# Reading a nanobody's interface with a bacterial DUF1579 protein

The surface this nanobody covers is mostly β-strand, with aromatic side chains near its middle and polar residues and short loops around the rim. It belongs to a bacterial DUF1579 domain-containing protein, of which the sequence here may be a single domain. All structures and binding effects below are computed, not measured, and may be mistaken.

Target: MSTHARFGFRAAVCFLVLGGLMPSWAQSAPCDQPEARQFDFWAGKWDVYEKGEQVGFNHISIIQGGCTLLEEYHGVKGPFEGKSFNYYDPSDTSWHQVWVDNSGTRLHLVGGFDGERMVMSGSRLSKGAAVIDRIAWTPHPDGTVRQVWDYSRDEGKTFTIVFDGLYRPHPDGSD

Starting nanobody: QVQLVESGGGLVQPGRSLRLSCAASGYSVIGLSMAWYRQAPGKQRELVASINLNGIINYADSVKGRFTISRDNGKNTVYLQMNSLKPEDTAVYYCNVMYFNYWGQGTQVTVSS

This is the structural model for those sequences.
């Protein structure tokens, strides 16, 4: 009697192989929360201008599966360069930037997206006195980004603008 | 637009002092990372002194103990006090806003023995 001829359906092996084609919808990926995309408008290759004069180049890439924006900045015609990591941390519900550069500067900024712009701030010491840095990034419908940096030397009572710049998409003819 | 204007250069004998000034106009950028550079004829521009956002000061080894960088945010001005000047300090001196890579026109310092 031949009830035993389940030959290759031990090709349950084959069934197991099919089981290996699990749908990607079965679990969420790290850093896939909506807040993690709030700064994506800053991703790109940029020519950075202040009052019509180019001051630098900035390349922001989305890396690490969407968990991080990497900034790579360099000044036009000079040796200055800096980098930052930017990320949303769901444990504190905030955006973070860690900046380092070849002048030895270290900054840590914290903030978030307010529905119109990304705003981050952080405290530092300068010769023992506290300074608050504040940076705002505003996306524009024409594909530009405005960046305003100001700081306070009086515990946030008044702020002085030190940079008001415009990011224009770098002409990428082949890039 | 930010403009940087250096002043205070001149011709001096070895061992004397000069104080350079860099006045910024436009935004109040003197509180940012600022630097003094110099360039002698036929040489590359070199860092002399810098003060960063955190107030950390750096000097080239050749000027340590003789030169002092400082800033006055109220006057929007950066200074370079140059003491015990040597013929090797002869150069055009430039101030620079590091983040924006802007340079002034420079001021000549000549130390003649």
């Amino acid at each position: 009697m031949s009830t035993h001829a389940r030959f290759g359906f031990r090709a349950a092996v084959c069934f197991l192989v099919l089981g290996g084609l699990m749908p990607s919808w079965a679990q969420s990926a790290p850093c896939d929360q909506p807040e993690a995309r709030q700064f994506d408008f800053w991703a790109g290759k940029w020519d950075v201008y202040e009052k019509g004069e180019q001051v630098g180049f900035n390349h922001i890439s989305i890396i690490q599966g969407g968990c991080t924006l990497l900034e790579e900045y360099h000044g036009v015609k000079g040796p200055f360069e800096g980098k930052s990591f930017n990320y949303y941390d769901p444990s504190d519900t905030s955006w973070h930037q860690v900046w380092v550069d070849n002048s030895g500067t270290r900054l840590h900024l914290v903030g978030g997206f307010d529905g119109e712009r990304m705003v981050m701030s952080g405290s530092r010491l300068s010769k023992g006195a506290a300074v608050i840095d504040r940076i705002a990034w505003t996306p524009h419908p024409d594909g530009t980004v405005r960046q305003v940096w100001d700081y306070s030397r009086d515990e946030g009572k008044t702020f002085t603008i030190v940079f008001d710049g415009l990011y224009r998409p770098h002409p990428d003819g082949s890039d | 637009q930010v403009q940087l204007v250096e002043s205070g250069g001149g011709l001096v004998q070895p061992g004397r002092s000069l104080r350079l000034s860099c006045a910024a106009s436009g935004y109040s950028v003197i509180g940012l990372s600022m630097a003094w550079y110099r360039q002698a004829p036929g040489k590359q521009r070199e860092l002399v002194a810098s003060i960063n956002l955190n107030g950390i000061i750096n000097y080239a080894d050749s000027v340590k103990g003789r030169f002092t960088i400082s800033r006055d945010n109220g006057k929007n001005t950066v200074y370079l006090q140059m003491n015990s000047l040597k013929p090797e300090d002869t150069a055009v001196y430039y101030c620079n806003v590091m983040y924006f890579n802007y340079w002034g026109q420079g001021t000549q310092v000549t130390v003649s023995s």

Numbering runs sequentially along each chain and follows no antibody scheme. Each round mutates the working design, the best so far, and is compared with it.

## 1. N101K

With N101K in CDR3, the nanobody is predicted to bind worse. Its Asn101 lies along the target's Gly75, Val76 and Lys77, hydrogen bonding to the Lys77 backbone. The variant has no reliable pose, but a long, positive side chain seems a poor fit so close to a backbone and another lysine.

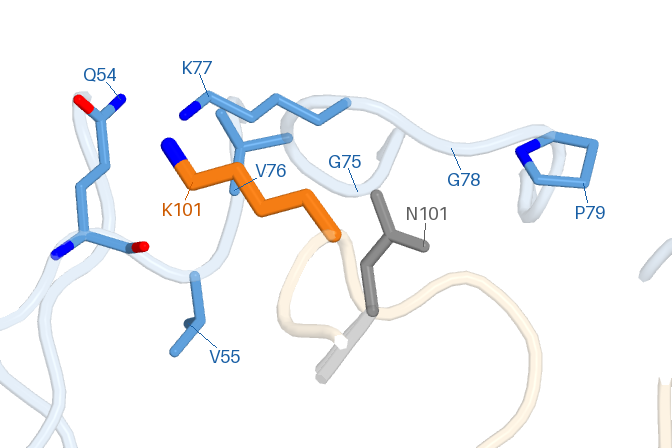
N101K laid onto the earlier pose near target Val76 and Lys77, with the old side chain gray, the new one orange and target residues blue. Only one of the repeated predictions is pictured each time, with dashes for its possible hydrogen bonds; a bond that most other predictions lack is treated as absent in the text.

## 2. N52H

The predicted effect of N52H, in CDR2, is negative. The binder's Asn52 touches target Ser103 and hydrogen bonds to its backbone. The model cannot place the variant with confidence; perhaps a ring cannot offer that bond from the same spot as a small amide.

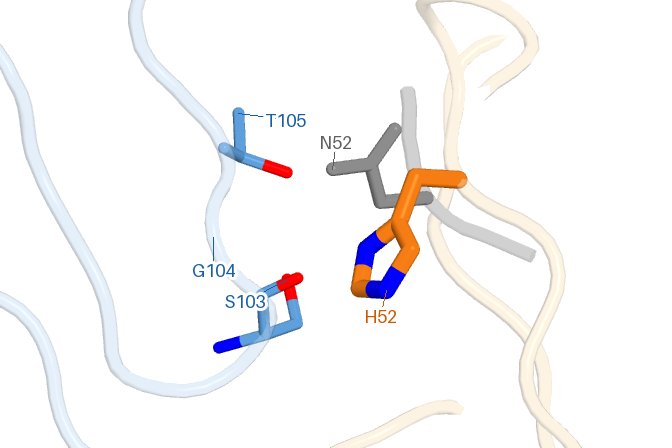
N52H laid onto the earlier pose beside target Ser103, Gly104 and Thr105.

## 3. F100L

F100L, in CDR3, is expected to give a weaker binder. The nanobody's Phe100 rests against target Val55 and Phe163. Leucine is also hydrophobic, so the ring's reach and flat face probably matter, though the variant's position is too uncertain to tell.

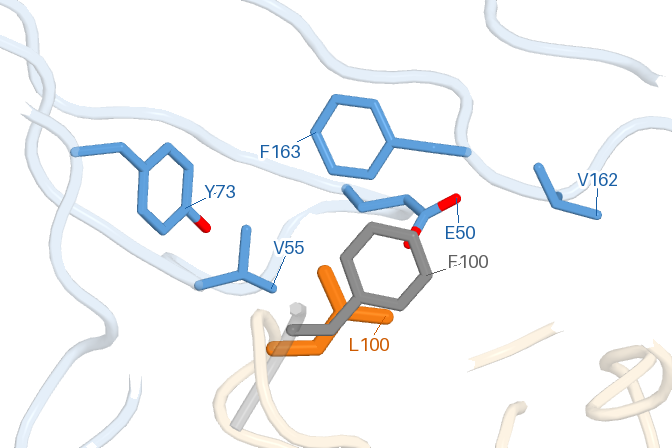
F100L with target Val55, Tyr73 and Phe163.

## 4. L32V

L32V makes the nanobody less likely to bind, by the model. Leu32 in CDR1 meets the target's Trp149 and Val162. No dependable complex emerges, and valine may simply be too short to reach them.

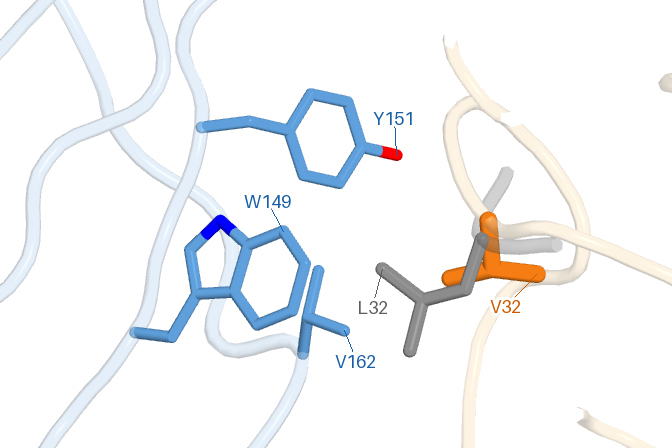
L32V with target Trp149, Tyr151 and Val162.

## 5. L32N

The L32N variant is predicted to bind worse, and its pose is also unresolved. Asparagine is roughly leucine's shape, but would press a polar amide against target Trp149 and Val162. Taken with the valine, this suggests the position needs both length and hydrophobicity.

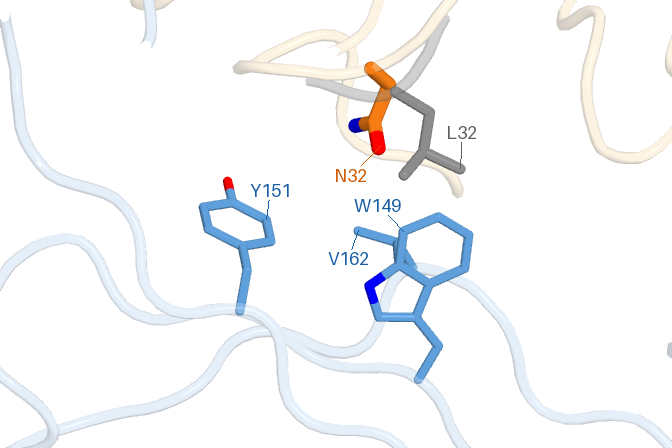
L32N with target Trp149, Tyr151 and Val162.

## 6. V29I/G55L

Together, V29I in CDR1 and G55L in CDR2 have a negative predicted effect. The binder's Val29 only grazes target Val162, and its Gly55 brushes the target from Leu125 to Lys127. Added bulk could crowd either site, but with paired mutations and no trustworthy pose, the cause stays open.

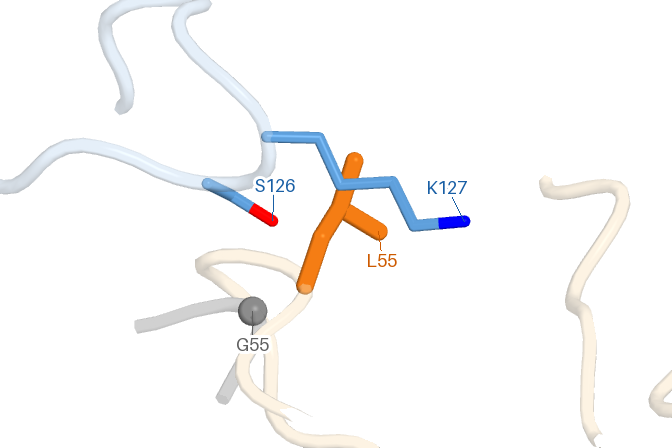
G55L laid onto the earlier pose near target Ser126 and Lys127.

## 7. V29N/I30V

The CDR1 pair V29N/I30V is expected to be a weaker binder, and the model cannot settle on its placement. The nanobody's Val29 is marginal to the interface and its Ile30 makes no consistent contact, so the contacts do not explain this result.

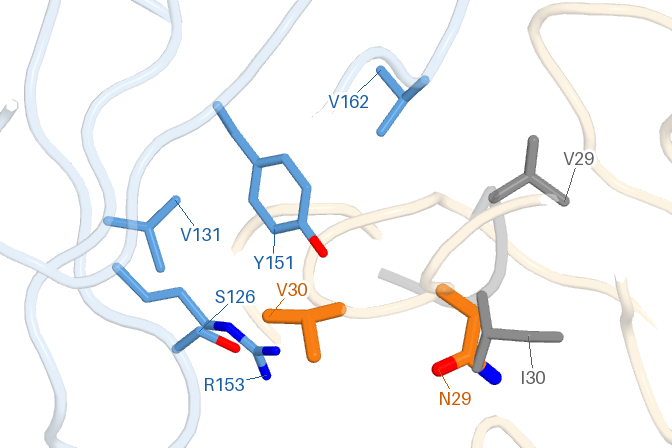
V29N/I30V with target Tyr151, Arg153 and Val162.

## 8. L53M

With L53M in CDR2, the nanobody is predicted to bind better, and this becomes the working design. Methionine keeps leucine's contacts with target Thr105, Leu107, Arg124 and Trp149, along with the backbone hydrogen bond to Arg124, and adds a backbone bond to Thr105. Elsewhere, binder Ser28 gains a backbone bond to target Tyr151, and binder Phe100 reaches target Trp149. The flexible, unbranched side chain may let the whole binding face settle more closely.

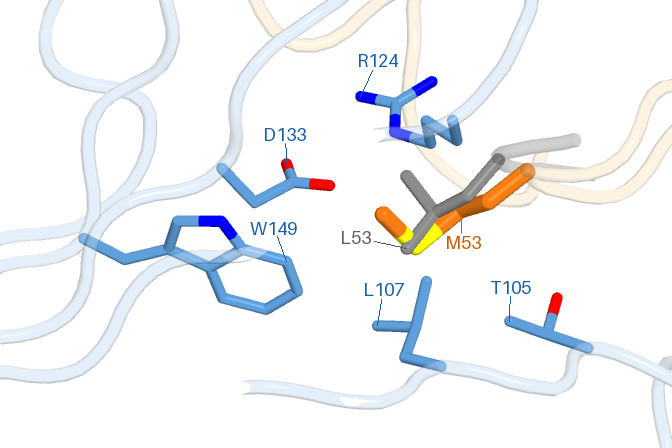
L53M among target Thr105, Leu107, Arg124 and Trp149.

## 9. M53L/Y99H

M53L/Y99H is predicted to bind far worse. The restored leucine makes the same contacts as methionine. In CDR3, histidine keeps tyrosine's backbone bond to target Tyr73 and its contacts with Phe80 and Trp149, but no longer nestles against Tyr73 or Trp99. It gains a hydrogen bond to target Asp101, and binder Tyr27 gains one to target Lys51. A smaller, more polar ring may fill this aromatic pocket poorly, but the pair also undoes the previous gain, so histidine cannot take all the blame.

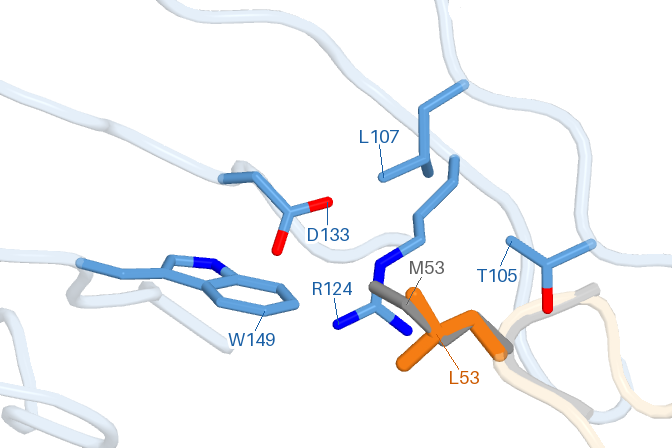
M53L among target Thr105, Leu107, Arg124 and Trp149.

## 10. N54L

N54L, in CDR2, has a strongly negative predicted effect. The binder's Asn54 hydrogen bonds to the backbone of target Arg106, which a leucine side chain cannot do. Losing that anchor is a plausible cause, although the variant yields no credible pose to inspect.

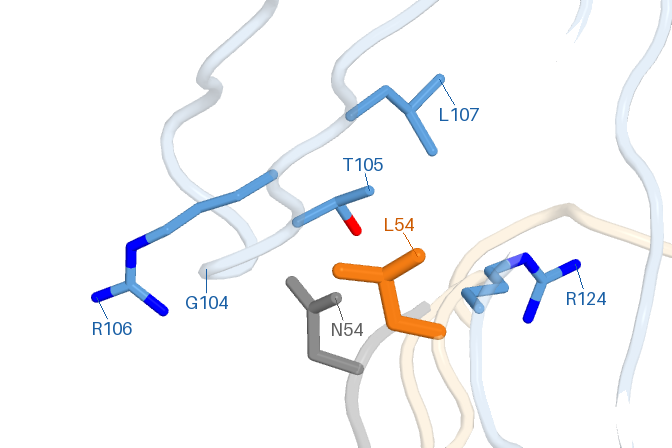
N54L beside target Thr105, Arg106 and Leu107.

## 11. N101Q

The N101Q variant is expected to be a much weaker binder. In the working design, Asn101 touches target Val76 and bonds to its backbone. Glutamine carries the same amide one carbon farther out, and the complex becomes uncertain. As with lysine, excess length is the likely problem.

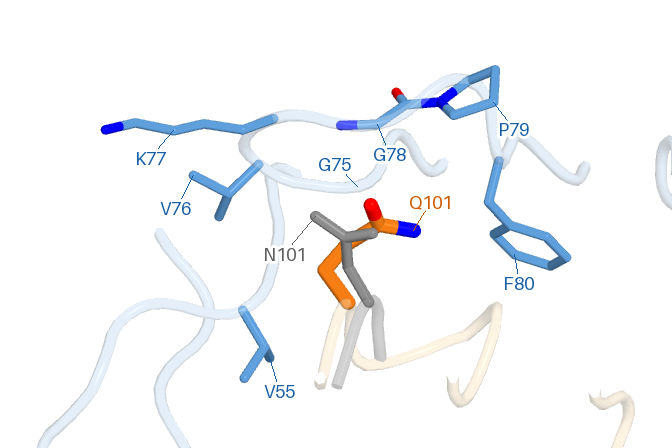
N101Q beside target Gly75, Val76 and Lys77.

## 12. Y27R

Y27R, in CDR1, leaves the nanobody far less likely to bind, by the model. Its Tyr27 lies along the target from Ile161 to Asp164 and contacts Glu50, hydrogen bonding to it. Arginine might seem suited to those acids, yet no convincing pose results. Either losing the ring or introducing a long, charged side chain could be responsible.

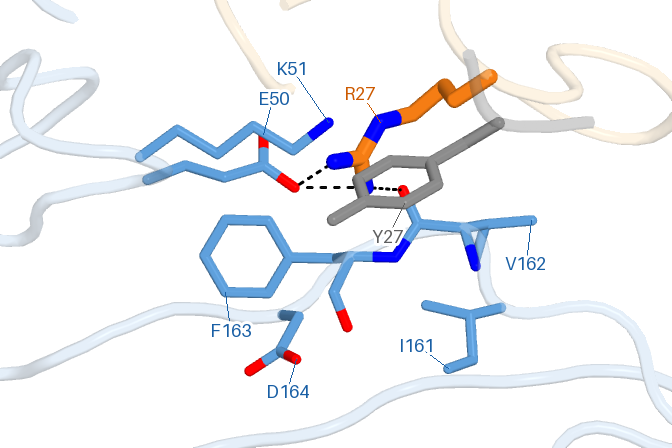
Y27R with target Glu50, Lys51 and Ile161 through Asp164.

## 13. S28D/N101S

The predicted effect of S28D/N101S is positive, and both mutations join the working design. In CDR1, Asp28 keeps serine's hydrogen bonds to target Tyr151, touches Thr160 and forms a backbone-to-backbone bond with Ile161. In CDR3, Ser101 bonds to the backbones of target Val76 and Lys77, leaning on Lys77 where asparagine leaned on Val76. The binder's Trp103 also gains a bond to that lysine's backbone. A shorter side chain plausibly lets the loops draw closer, but neither mutation is tried alone, so the credit cannot be divided.

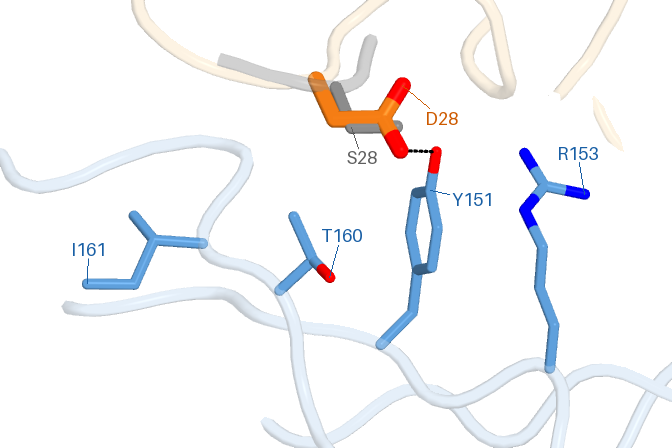
S28D with target Tyr151, Arg153, Thr160 and Ile161.

## 14. Y99M

Y99M is expected to give a stronger binder and is carried forward. Here the binder's Tyr99 hydrogen bonds to target Asp101 and Thr105. Methionine gives up those bonds, keeps the backbone bond to target Tyr73, and fits among the rings of Tyr73, Phe80, Trp99 and Trp149. Binder Asp28 also gains a hydrogen bond to target Thr160. The pocket seems to value adaptable hydrophobic filling over polar bonds, which would also fit the histidine result.

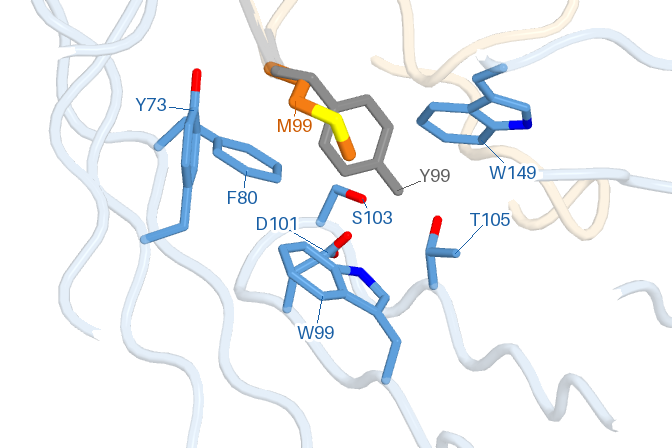
Y99M among target Tyr73, Phe80, Trp99, Asp101 and Trp149.

## 15. V29D

With V29D, the nanobody is predicted to bind worse. Where valine only skims target Tyr151 and Val162, aspartate lies against Tyr151, hydrogen bonds to it and forms a salt bridge with Arg153. Meanwhile, binder Tyr27 loses contact with target Glu50, Ile161 and Phe163. The attractive new bonds may come at the cost of shifting CDR1, and no variant replacing this valine has fared well.

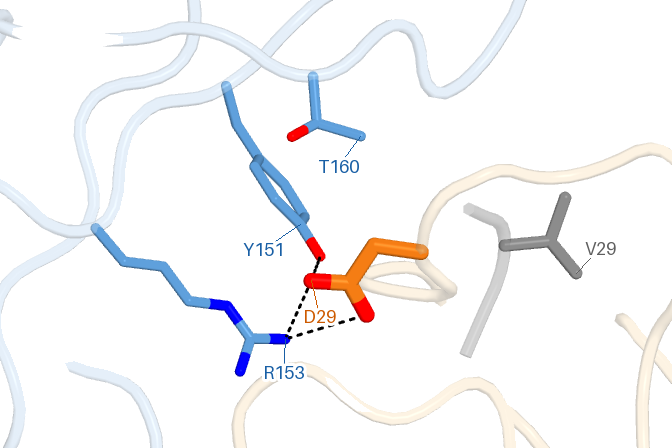
V29D near target Tyr151, Arg153 and Thr160, with the old binder laid onto the new pose.

## 16. Y27G/I57L

Y27G/I57L leaves predicted binding about the same, so the working design stands. Glycine gives up the tyrosine's contacts with target Glu50 and Ile161 through Asp164, and binder Asp28 loses its backbone bond to Ile161. In CDR2, leucine drops isoleucine's faint contact with target Lys127. The contacts do not explain why this costs so little. Unless I57L compensates, Tyr27 matters less than its footprint suggests, and the penalty for Y27R probably comes from arginine itself.

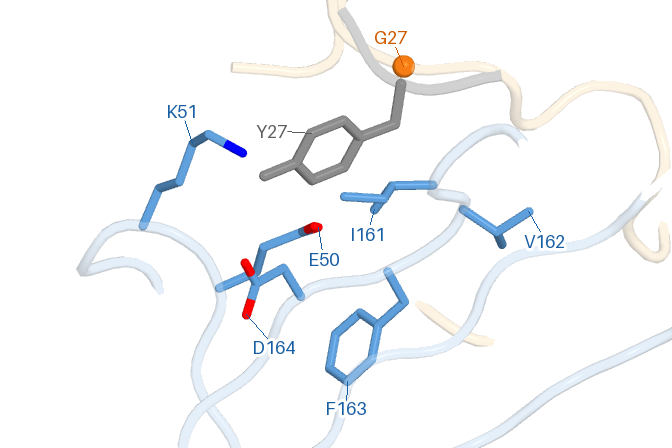
Y27G with target Glu50, Lys51 and Ile161 through Asp164.

## What this target wants from a binder

The best design comes from round 14 and carries S28D/L53M/Y99M/N101S. It is predicted to bind far better than the starting nanobody, and its interface is modelled with confidence.

Final nanobody: QVQLVESGGGLVQPGRSLRLSCAASGYDVIGLSMAWYRQAPGKQRELVASINMNGIINYADSVKGRFTISRDNGKNTVYLQMNSLKPEDTAVYYCNVMMFSYWGQGTQVTVSS

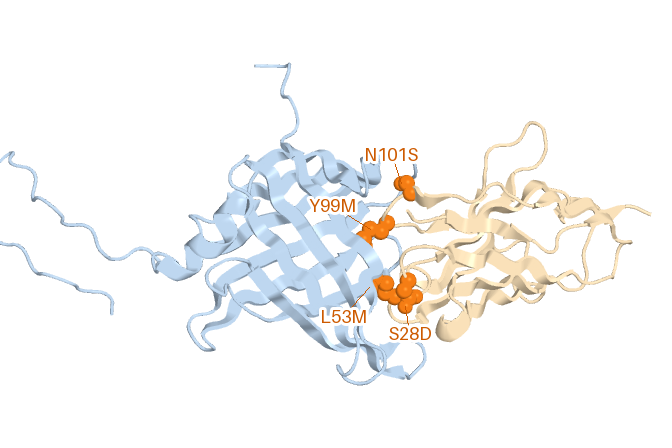
The final complex, with the target pale blue, the binder pale orange and the side chains that differ from the start as orange spheres.

The predictions favor a hydrophobic core around target Trp149, supplied by the binder's Leu32, Met53, Met99 and Phe100. Flexible methionine suits positions 53 and 99, while position 32 prefers leucine to valine or asparagine, and position 100 prefers phenylalanine to leucine.

At the rim, they favor short polar side chains that reach the target's backbone: binder Asn52 at target Ser103 and Gly104, Asn54 at Arg106, and Ser101 at Val76 and Lys77. Binder Asp28, adopted together with Ser101, ties CDR1 to target Tyr151, Thr160 and Ile161, and in the final model forms a salt bridge with Arg153.

On the binder, the predictions argue against long side chains at 101, histidine at 52, leucine at 54, arginine at 27 and aspartate at 29. Contacts alone are a poor guide here, since a new salt bridge can accompany weaker predicted binding, and giving up hydrogen bonds in the aromatic pocket can accompany a gain.